An antibody Fv against a cupin domain protein

A proline sat in a strand of the target, a cupin type-2 domain-containing protein, with two tyrosines and two leucines of the antibody's heavy chain gathered against it. The light chain covered neighboring loops, including the target's C-terminal tail. Every structure here, and every gain, loss or tie, was a computational estimate, not a measurement.

Target sequence: MHENKKNLLDGSIAQYNDTAVPKIPVFAGNDITSEVYYFKPNQVLNAHRHPNGEQIFVFLKGEGKMKLGEHECDVKNGDTVFVPTGEWHEITNGSNEEMVAVQITKINAGAEYRG

Starting Fv: VH: EVQLQESGPSLVKPSQTLSLTCSVTGDSISNGYWSWIRKFPGNKLEYMGYILDGRSALYHPSLKSRISITRDTSKNQYYLQLNSVTTEDTATYYCASLNGDVWGAGTTVTVSS VL: DIVLTQSPATLSVTPGDSVSLSCRASQSISPELHWYQQKSHESPRLLIKYVKDLESGIPSRFSGSGSGTDFTLSINSVETEDFGMYFCQQYDDHLPTFGGGTKLEIK

Folding the sequences together gives this model.
Amino acid sequence: MHENKKNLLDGSIAQYNDTAVPKIPVFAGNDITSEVYYFKPNQVLNAHRHPNGEQIFVFLKGEGKMKLGEHECDVKNGDTVFVPTGEWHEITNGSNEEMVAVQITKINAGAEYRG
Amino acid sequence: EVQLQESGPSLVKPSQTLSLTCSVTGDSISNGYWSWIRKFPGNKLEYMGYILDGRSALYHPSLKSRISITRDTSKNQYYLQLNSVTTEDTATYYCASLNGDVWGAGTTVTVSS
Amino acid sequence: DIVLTQSPATLSVTPGDSVSLSCRASQSISPELHWYQQKSHESPRLLIKYVKDLESGIPSRFSGSGSGTDFTLSINSVETEDFGMYFCQQYDDHLPTFGGGTKLEIK
Repeated sequence: MHENKKNLLDGSIAQYNDTAVPKIPVFAGNDITSEVYYFKPNQVLNAHRHPNGEQIFVFLKGEGKMKLGEHECDVKNGDTVFVPTGEWHEITNGSNEEMVAVQITKINAGAEYRG
Repeated sequence: EVQLQESGPSLVKPSQTLSLTCSVTGDSISNGYWSWIRKFPGNKLEYMGYILDGRSALYHPSLKSRISITRDTSKNQYYLQLNSVTTEDTATYYCASLNGDVWGAGTTVTVSS
Repeated sequence: DIVLTQSPATLSVTPGDSVSLSCRASQSISPELHWYQQKSHESPRLLIKYVKDLESGIPSRFSGSGSGTDFTLSINSVETEDFGMYFCQQYDDHLPTFGGGTKLEIK
């Protein structure tokens, strides 16, 4: 049970970097994987897509913006966003505070970044 | 200061299982994610896989059918098991932290009859 | 699958020369592009993370640049201690992968 539970807001797990948004593995199973992102103010998780799988983002702390395809919306702690297979998405922390988002993705979904 | 040290056989026969141990000192193995990486003759590196916890690991697709990475937090060790080895598995094997900050010294394993 | 292609495979230089080592990704990748050095009989050593962030203790003659598919490690005024293998590594998908390496050797 303990190995199957993590608190992603725990300071012992959280990692921030000035140059890029760190991507930290959370769990990897046979069917899904999970990674967490720690954003400093003004950082962007650059536009990318997962050609072979669906994804859910859950915002755990702070606020920002998420672009999903042609749509852009505000996101904040408590919001959950479904990302269809192949859909381009980008997440921005436009706030003055830290933002934390976790994603759950189909295993072997792949990744493609827009330059 | 975190330190990693590989141990295990230097010679394994084809078709057998290669088993290596990485001993970690200076921090609890539960506080990080831990990898096995190998360097072939000819200086090519291959990221074999890494373990997130006692049940979650990610493996190179070419190795997935025969590799297992596990850990024992009470011994502060993690392990590589590679089944059905061939001479192409001859390499220097390294344990390392996922983020690449800390590496073991490496252990050379030869697969030969 | 993301493939990293490093060029040249071997680069022969005289100490004091300045050099650039290329890493090209098979598709556009995030800034999770890192550089490692491996000298003879040593373990790999992380030099640069996130394209351009020098690790603590790495001399300032090393620098990194690039984006998208094209990344460069530069060594300004190569020293004798710099000879060895250099690898780029990406971590965009869930498993890190390495490029094929560039050998920096004395001319």

Binder residues are marked HC or LC, for heavy or light chain, and numbered sequentially along each; unmarked residues belong to the target. Each step mutated the incumbent, the best design up to that point.

We begin in CDR-L1, where LC Ile29, which only grazed Tyr113, was mutated to Leu. The design ranked better and became the incumbent. The leucine was just as peripheral, but nearby LC Pro31 now rested on Ala20, so moving the side chain's branch may have helped seat the loop.

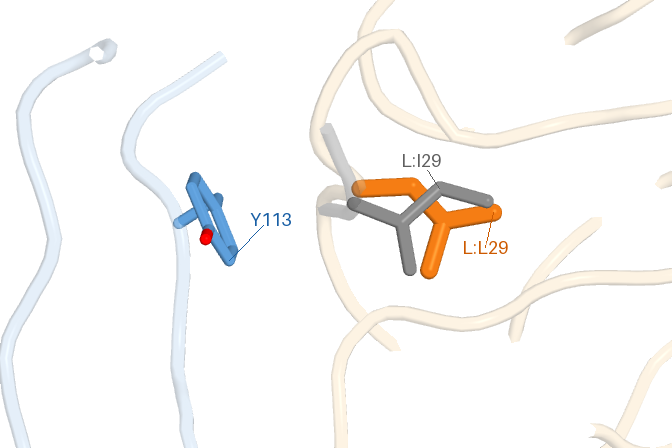
LC Ile29 to Leu beside Tyr113, with the old side chain gray, the new one orange and target residues blue. These views use one predicted model apiece and draw its polar contacts as dashes; only those that persist from model to model count as bonds in the text.

The second step paired HC Gly54 to Pro, at the fringe of Glu3, with LC Ser28 to Phe, where the serine hydrogen-bonded to the Gly115 backbone. The ranking hardly moved, and the incumbent stayed. The proline met Glu3 and the phenylalanine lay along Tyr113, Arg114 and Gly115. Losses elsewhere, including the HC Arg71 salt bridge to Glu3, perhaps offset that packing.

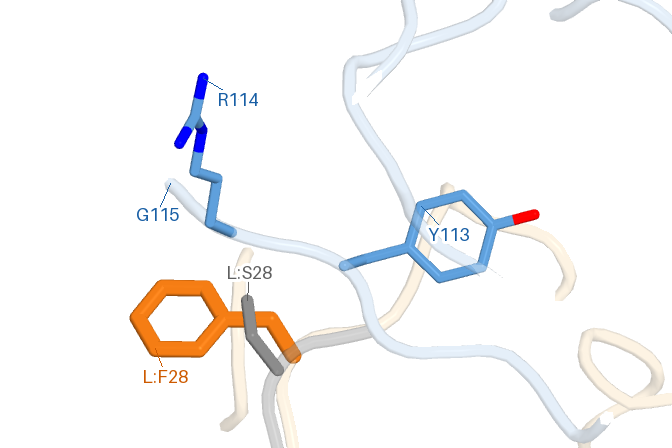
LC Ser28 to Phe with Tyr113, Arg114 and Gly115.

Next came HC Asp53 to Arg in CDR-H2, where the aspartate brushed Glu3 and Phe27. The modelled interaction got weaker, and the mutation was dropped. Arginine reached Phe27 and Lys6, but placing its positive charge beside that lysine was plausibly a cost.

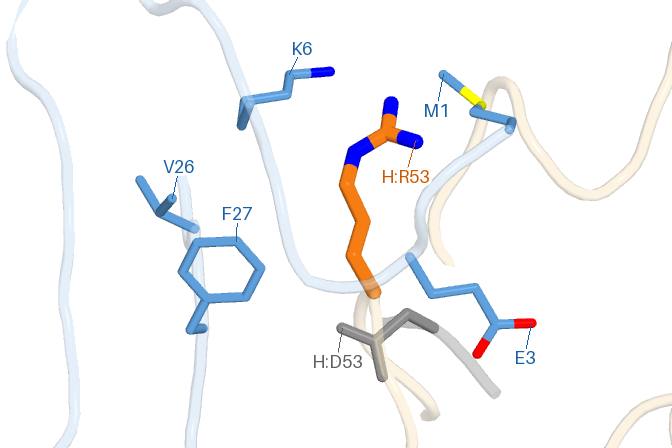
HC Asp53 to Arg near Glu3, Lys6 and Phe27.

LC Ser28 to Phe, again replacing the bond to Gly115, was then combined with LC Tyr91 to Trp, a CDR-L3 position resting on Lys23. The result was a tie, so neither was kept. Phenylalanine covered the tail, while tryptophan made a backbone hydrogen bond with Lys23 and reached Pro25. HC Tyr33, however, lost its hold on that proline, possibly cancelling the gains.

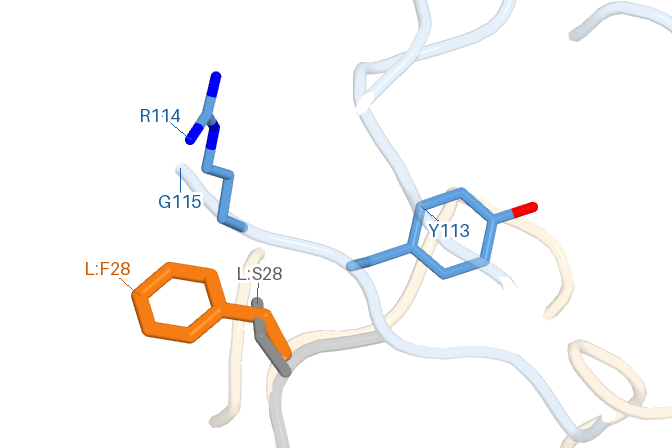
LC Ser28 to Phe alongside Tyr113, Arg114 and Gly115.

In CDR-H3, HC Leu98 lay against Pro25 and was mutated to Ile. This ranked about the same, and leucine remained. Isoleucine scarcely reached the proline and HC Tyr33 lost its bond to the Pro25 backbone, so the contacts do not explain the tie.

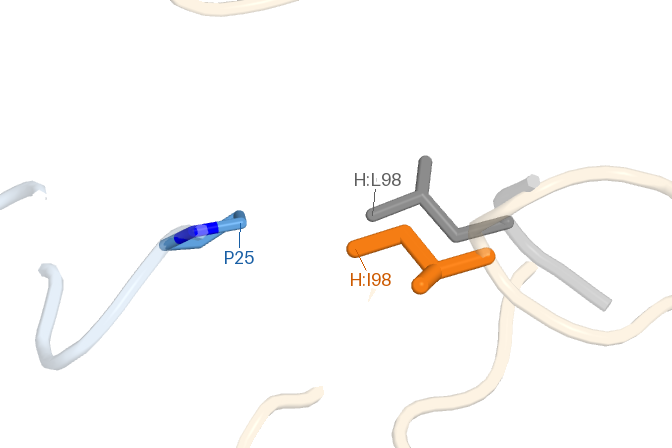
HC Leu98 to Ile next to Pro25.

The sixth step took LC Asp53 to Glu and LC Tyr91 to Trp. The aspartate hydrogen-bonded to Asn17 and Thr19, and the tyrosine leaned on Lys23. The modelled interaction got stronger, and both mutations entered the incumbent. Glutamate preserved both bonds, while the larger indole ring spanned Lys23 and Pro25, this time without displacing HC Tyr33. That broader packing may have helped, though neither mutation was tested alone.

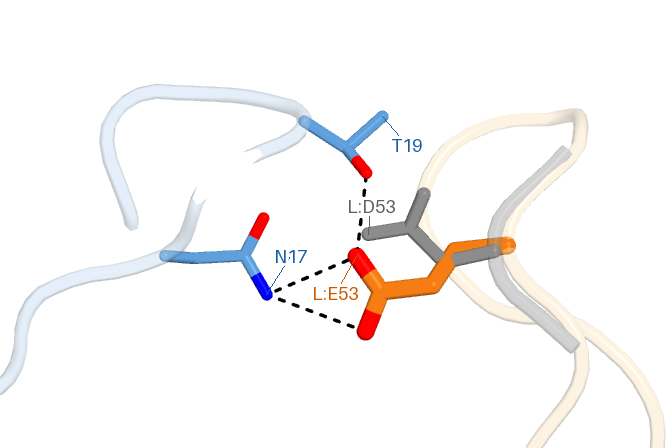
LC Asp53 to Glu with Asn17 and Thr19.

Back in CDR-H2, HC Leu52 to Asp came with HC Asp53 to Leu. The leucine had covered Pro25, Phe27 and Ala28, and the aspartate sat against the like-charged Glu3. The swap ranked worse and was discarded. The new leucine met Lys6, but the new aspartate made only glancing contacts, probably because a carboxylate is a poor partner for a nonpolar strand.

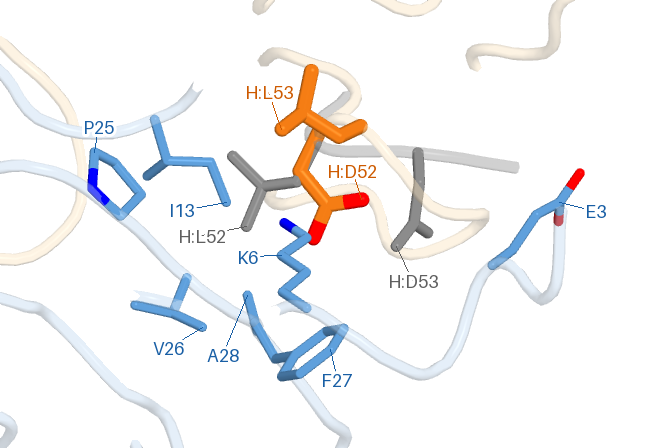
HC Leu52 to Asp and HC Asp53 to Leu near Glu3, Lys6, Pro25, Phe27 and Ala28.

LC Glu53 to His then altered the CDR-L2 residue bonded to Asn17 and Thr19. The modelled interaction weakened, so glutamate stayed. Histidine held Thr19 but let go of Asn17, suggesting that a carboxylate, whether Asp or Glu, bridged the pair more easily.

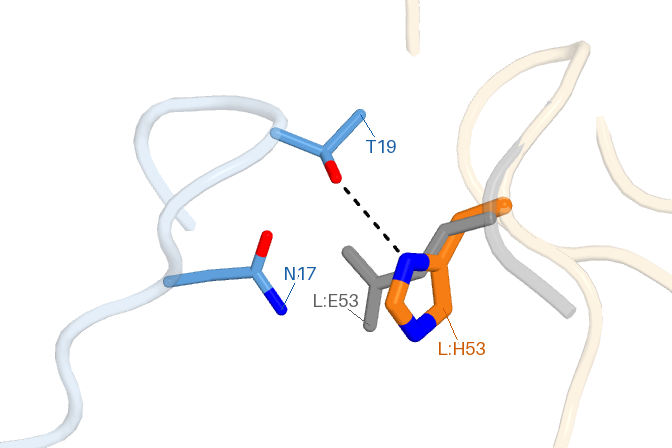
LC Glu53 to His with Asn17 and Thr19.

Step nine joined HC Tyr50 to Phe, on Pro25, with LC Ser28 to Phe, where the serine now only skimmed Tyr113 and Gly115. This pair ranked better and was carried forward. HC Phe50 kept the proline contact without a hydroxyl, and LC Phe28 stretched across Tyr113, Arg114 and Gly115. The extra packing was a plausible benefit, but LC Phe28 had already featured in two ties, so its partner or the changed background may have mattered.

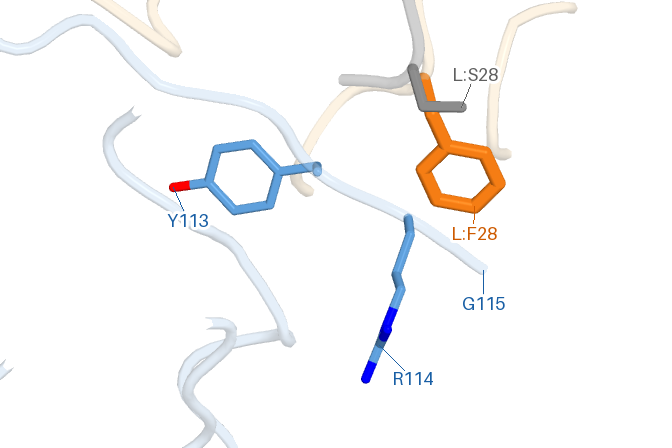
LC Ser28 to Phe against Tyr113, Arg114 and Gly115.

HC Gly54 to Glu, at the edge of Glu3, was tried with LC Trp91 to Arg, replacing the ring on Lys23 and Pro25. The modelled interaction became far weaker, and both were rejected. Each new residue only grazed its neighbor, and the HC Arg71 salt bridge disappeared. Lost aromatic packing was a likely cause, and each mutation also put a charge near one of the same sign.

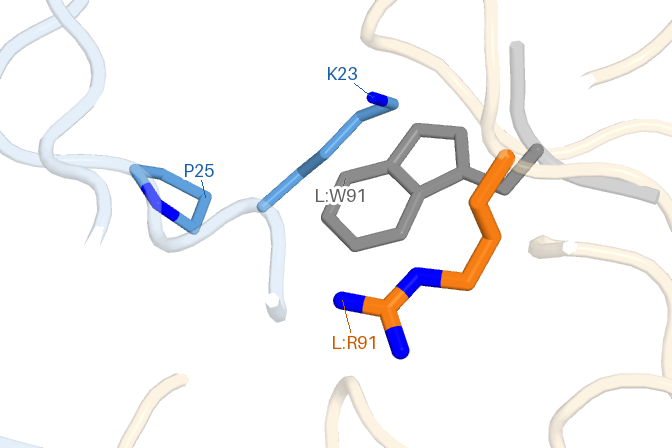
LC Trp91 to Arg near Lys23 and Pro25.

Then came HC Tyr33 to Met and LC Phe28 to Met. The CDR-H1 tyrosine lay on Pro25, hydrogen-bonding to its backbone and to Lys6, while the phenylalanine covered the tail. The design ranked worse, leaving the incumbent in place. HC Met33 retained the packing but neither bond, and LC Met28 no longer reached Gly115. Either loss could have been responsible.

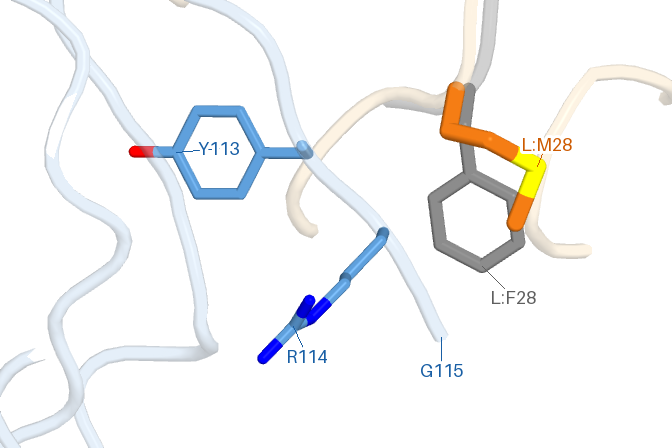
LC Phe28 to Met with Tyr113, Arg114 and Gly115.

The twelfth step made LC Phe28 to Gly, at the same tail position, and LC Asp93 to Tyr, where the aspartate nestled against Gly110 and Ala111. It ranked far worse and went no further. Glycine had almost nothing to offer Tyr113, and tyrosine made only faint contact with Lys23, Glu35 and Asn108. Both mutations apparently loosened the modelled grip on the tail.

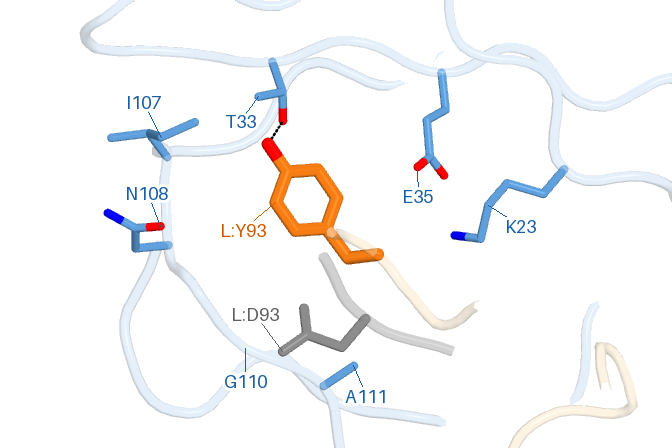
LC Asp93 to Tyr among Lys23, Glu35, Asn108, Gly110 and Ala111.

LC Ser30, tucked against Tyr113, was mutated to Glu by itself. The modelled interaction got much weaker, and serine was retained. Glutamate still touched Tyr113 and even gained a hydrogen bond to Asn46, while LC Tyr50 slipped off Pro22. Those contacts hardly explain so large a drop; partly burying a charge may have been expensive.

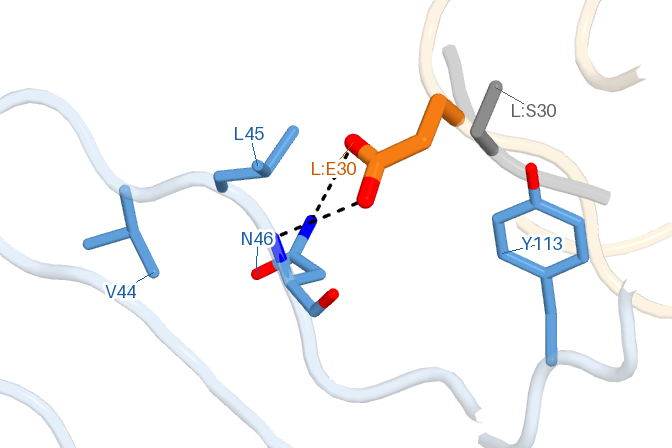
LC Ser30 to Glu with Asn46 and Tyr113.

LC Leu29 to Gln, marginal to Tyr113, accompanied LC Tyr50 to Leu, whose ring spread over Asn17, Thr19, Ala20 and Pro22. These ranked worse and were set aside. Glutamine stayed marginal, and leucine kept only Thr19. The smaller side chain probably could not cover this loop, although the glutamine may also have unsettled CDR-L1.

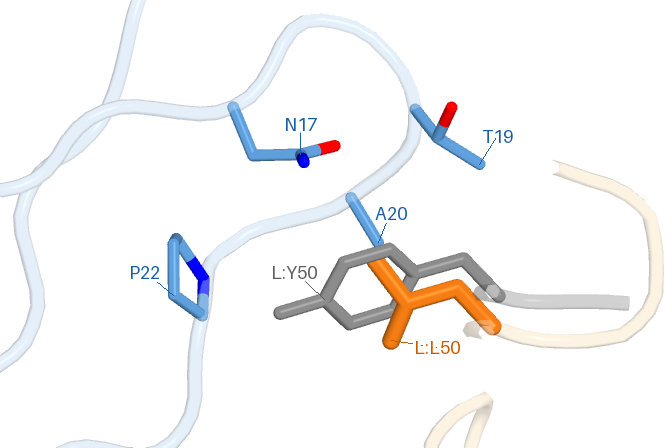
LC Tyr50 to Leu with Asn17, Thr19, Ala20 and Pro22.

Step fifteen combined HC Arg55 to Lys, just within reach of Glu3, with LC Asp92 to Phe. The aspartate touched Tyr113 and bonded through its backbone to Lys23. A weaker modelled interaction left the incumbent unchanged. Lysine remained peripheral, while phenylalanine met His48, Ala111, Glu112 and Tyr113. However, its bond to Lys23 vanished, as did those from LC Gln27 to Ala111 and LC Glu32 to Lys23, hinting that the added bulk disturbed the fit.

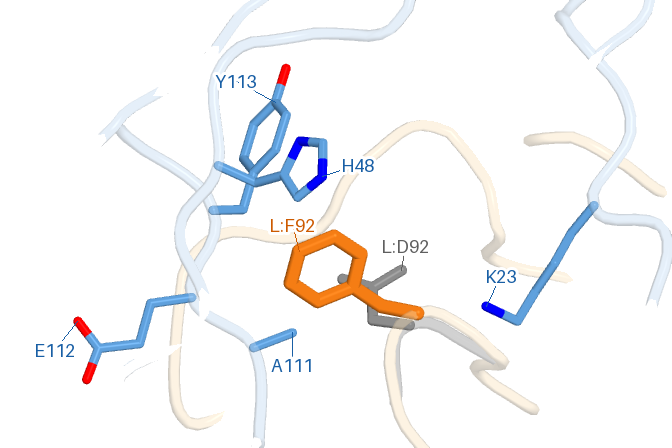
LC Asp92 to Phe among Lys23, His48, Ala111, Glu112 and Tyr113.

HC Asp53 to Glu lengthened a residue in light contact with Glu3, Lys6 and Phe27. It ranked worse, and aspartate stayed. Glutamate pressed against Lys6 without forming a salt bridge. Since Arg, Leu and Glu all appeared in poorer designs, this position may have preferred a short side chain, with charge only part of the story.

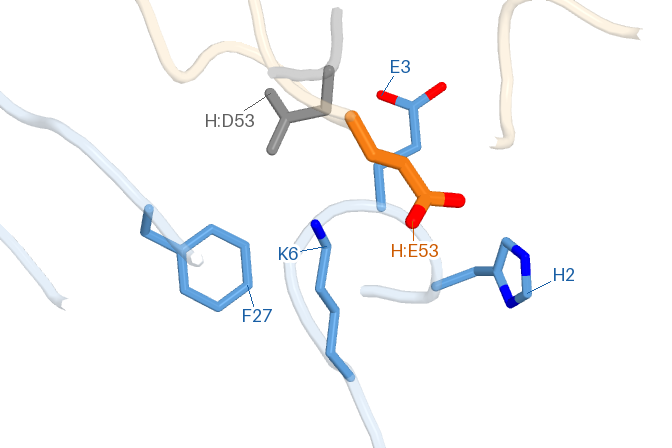
HC Asp53 to Glu near Glu3, Lys6 and Phe27.

The best design overall was the incumbent from step nine, carrying HC Phe50 and LC Phe28, Leu29, Glu53 and Trp91. It ranked far better than the start, with a confidently predicted interface.

Final Fv: VH: EVQLQESGPSLVKPSQTLSLTCSVTGDSISNGYWSWIRKFPGNKLEYMGFILDGRSALYHPSLKSRISITRDTSKNQYYLQLNSVTTEDTATYYCASLNGDVWGAGTTVTVSS VL: DIVLTQSPATLSVTPGDSVSLSCRASQFLSPELHWYQQKSHESPRLLIKYVKELESGIPSRFSGSGSGTDFTLSINSVETEDFGMYFCQQWDDHLPTFGGGTKLEIK

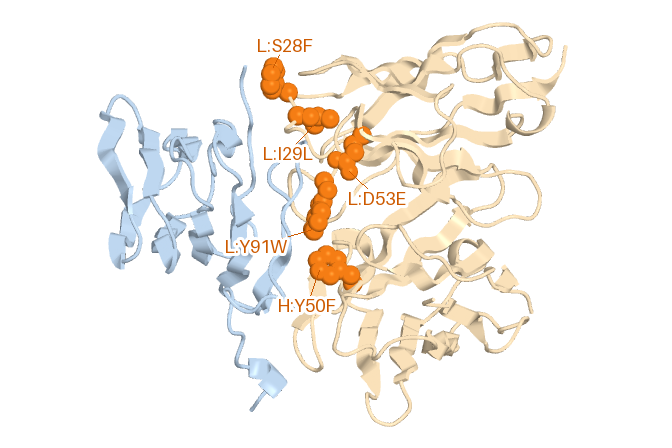
The final complex, with the target pale blue, the binder pale orange and side chains that differ from the start as orange spheres.

So what did this target want? The predictions favored nonpolar cover around Pro25, from HC Phe50, HC Leu52, LC Trp91 and Leu or Ile at HC 98, with HC Tyr33 adding hydrogen bonds. They favored broad rings at LC 28 on the tail and LC 50 on the Asn17 to Pro22 loop, though this evidence came from paired mutations. Leucine suited LC 29, a carboxylate at LC 53 bridged Asn17 and Thr19, and the best model kept HC Arg71 paired with Glu3 and the backbone bonds around Lys23.

They also favored keeping LC Ser30 and HC Asp53 small and, less certainly, LC Asp92 and LC Asp93 too. The things to avoid were charges in place of nonpolar packing, new charges beside like ones, and bulk that gained contacts at the expense of existing hydrogen bonds.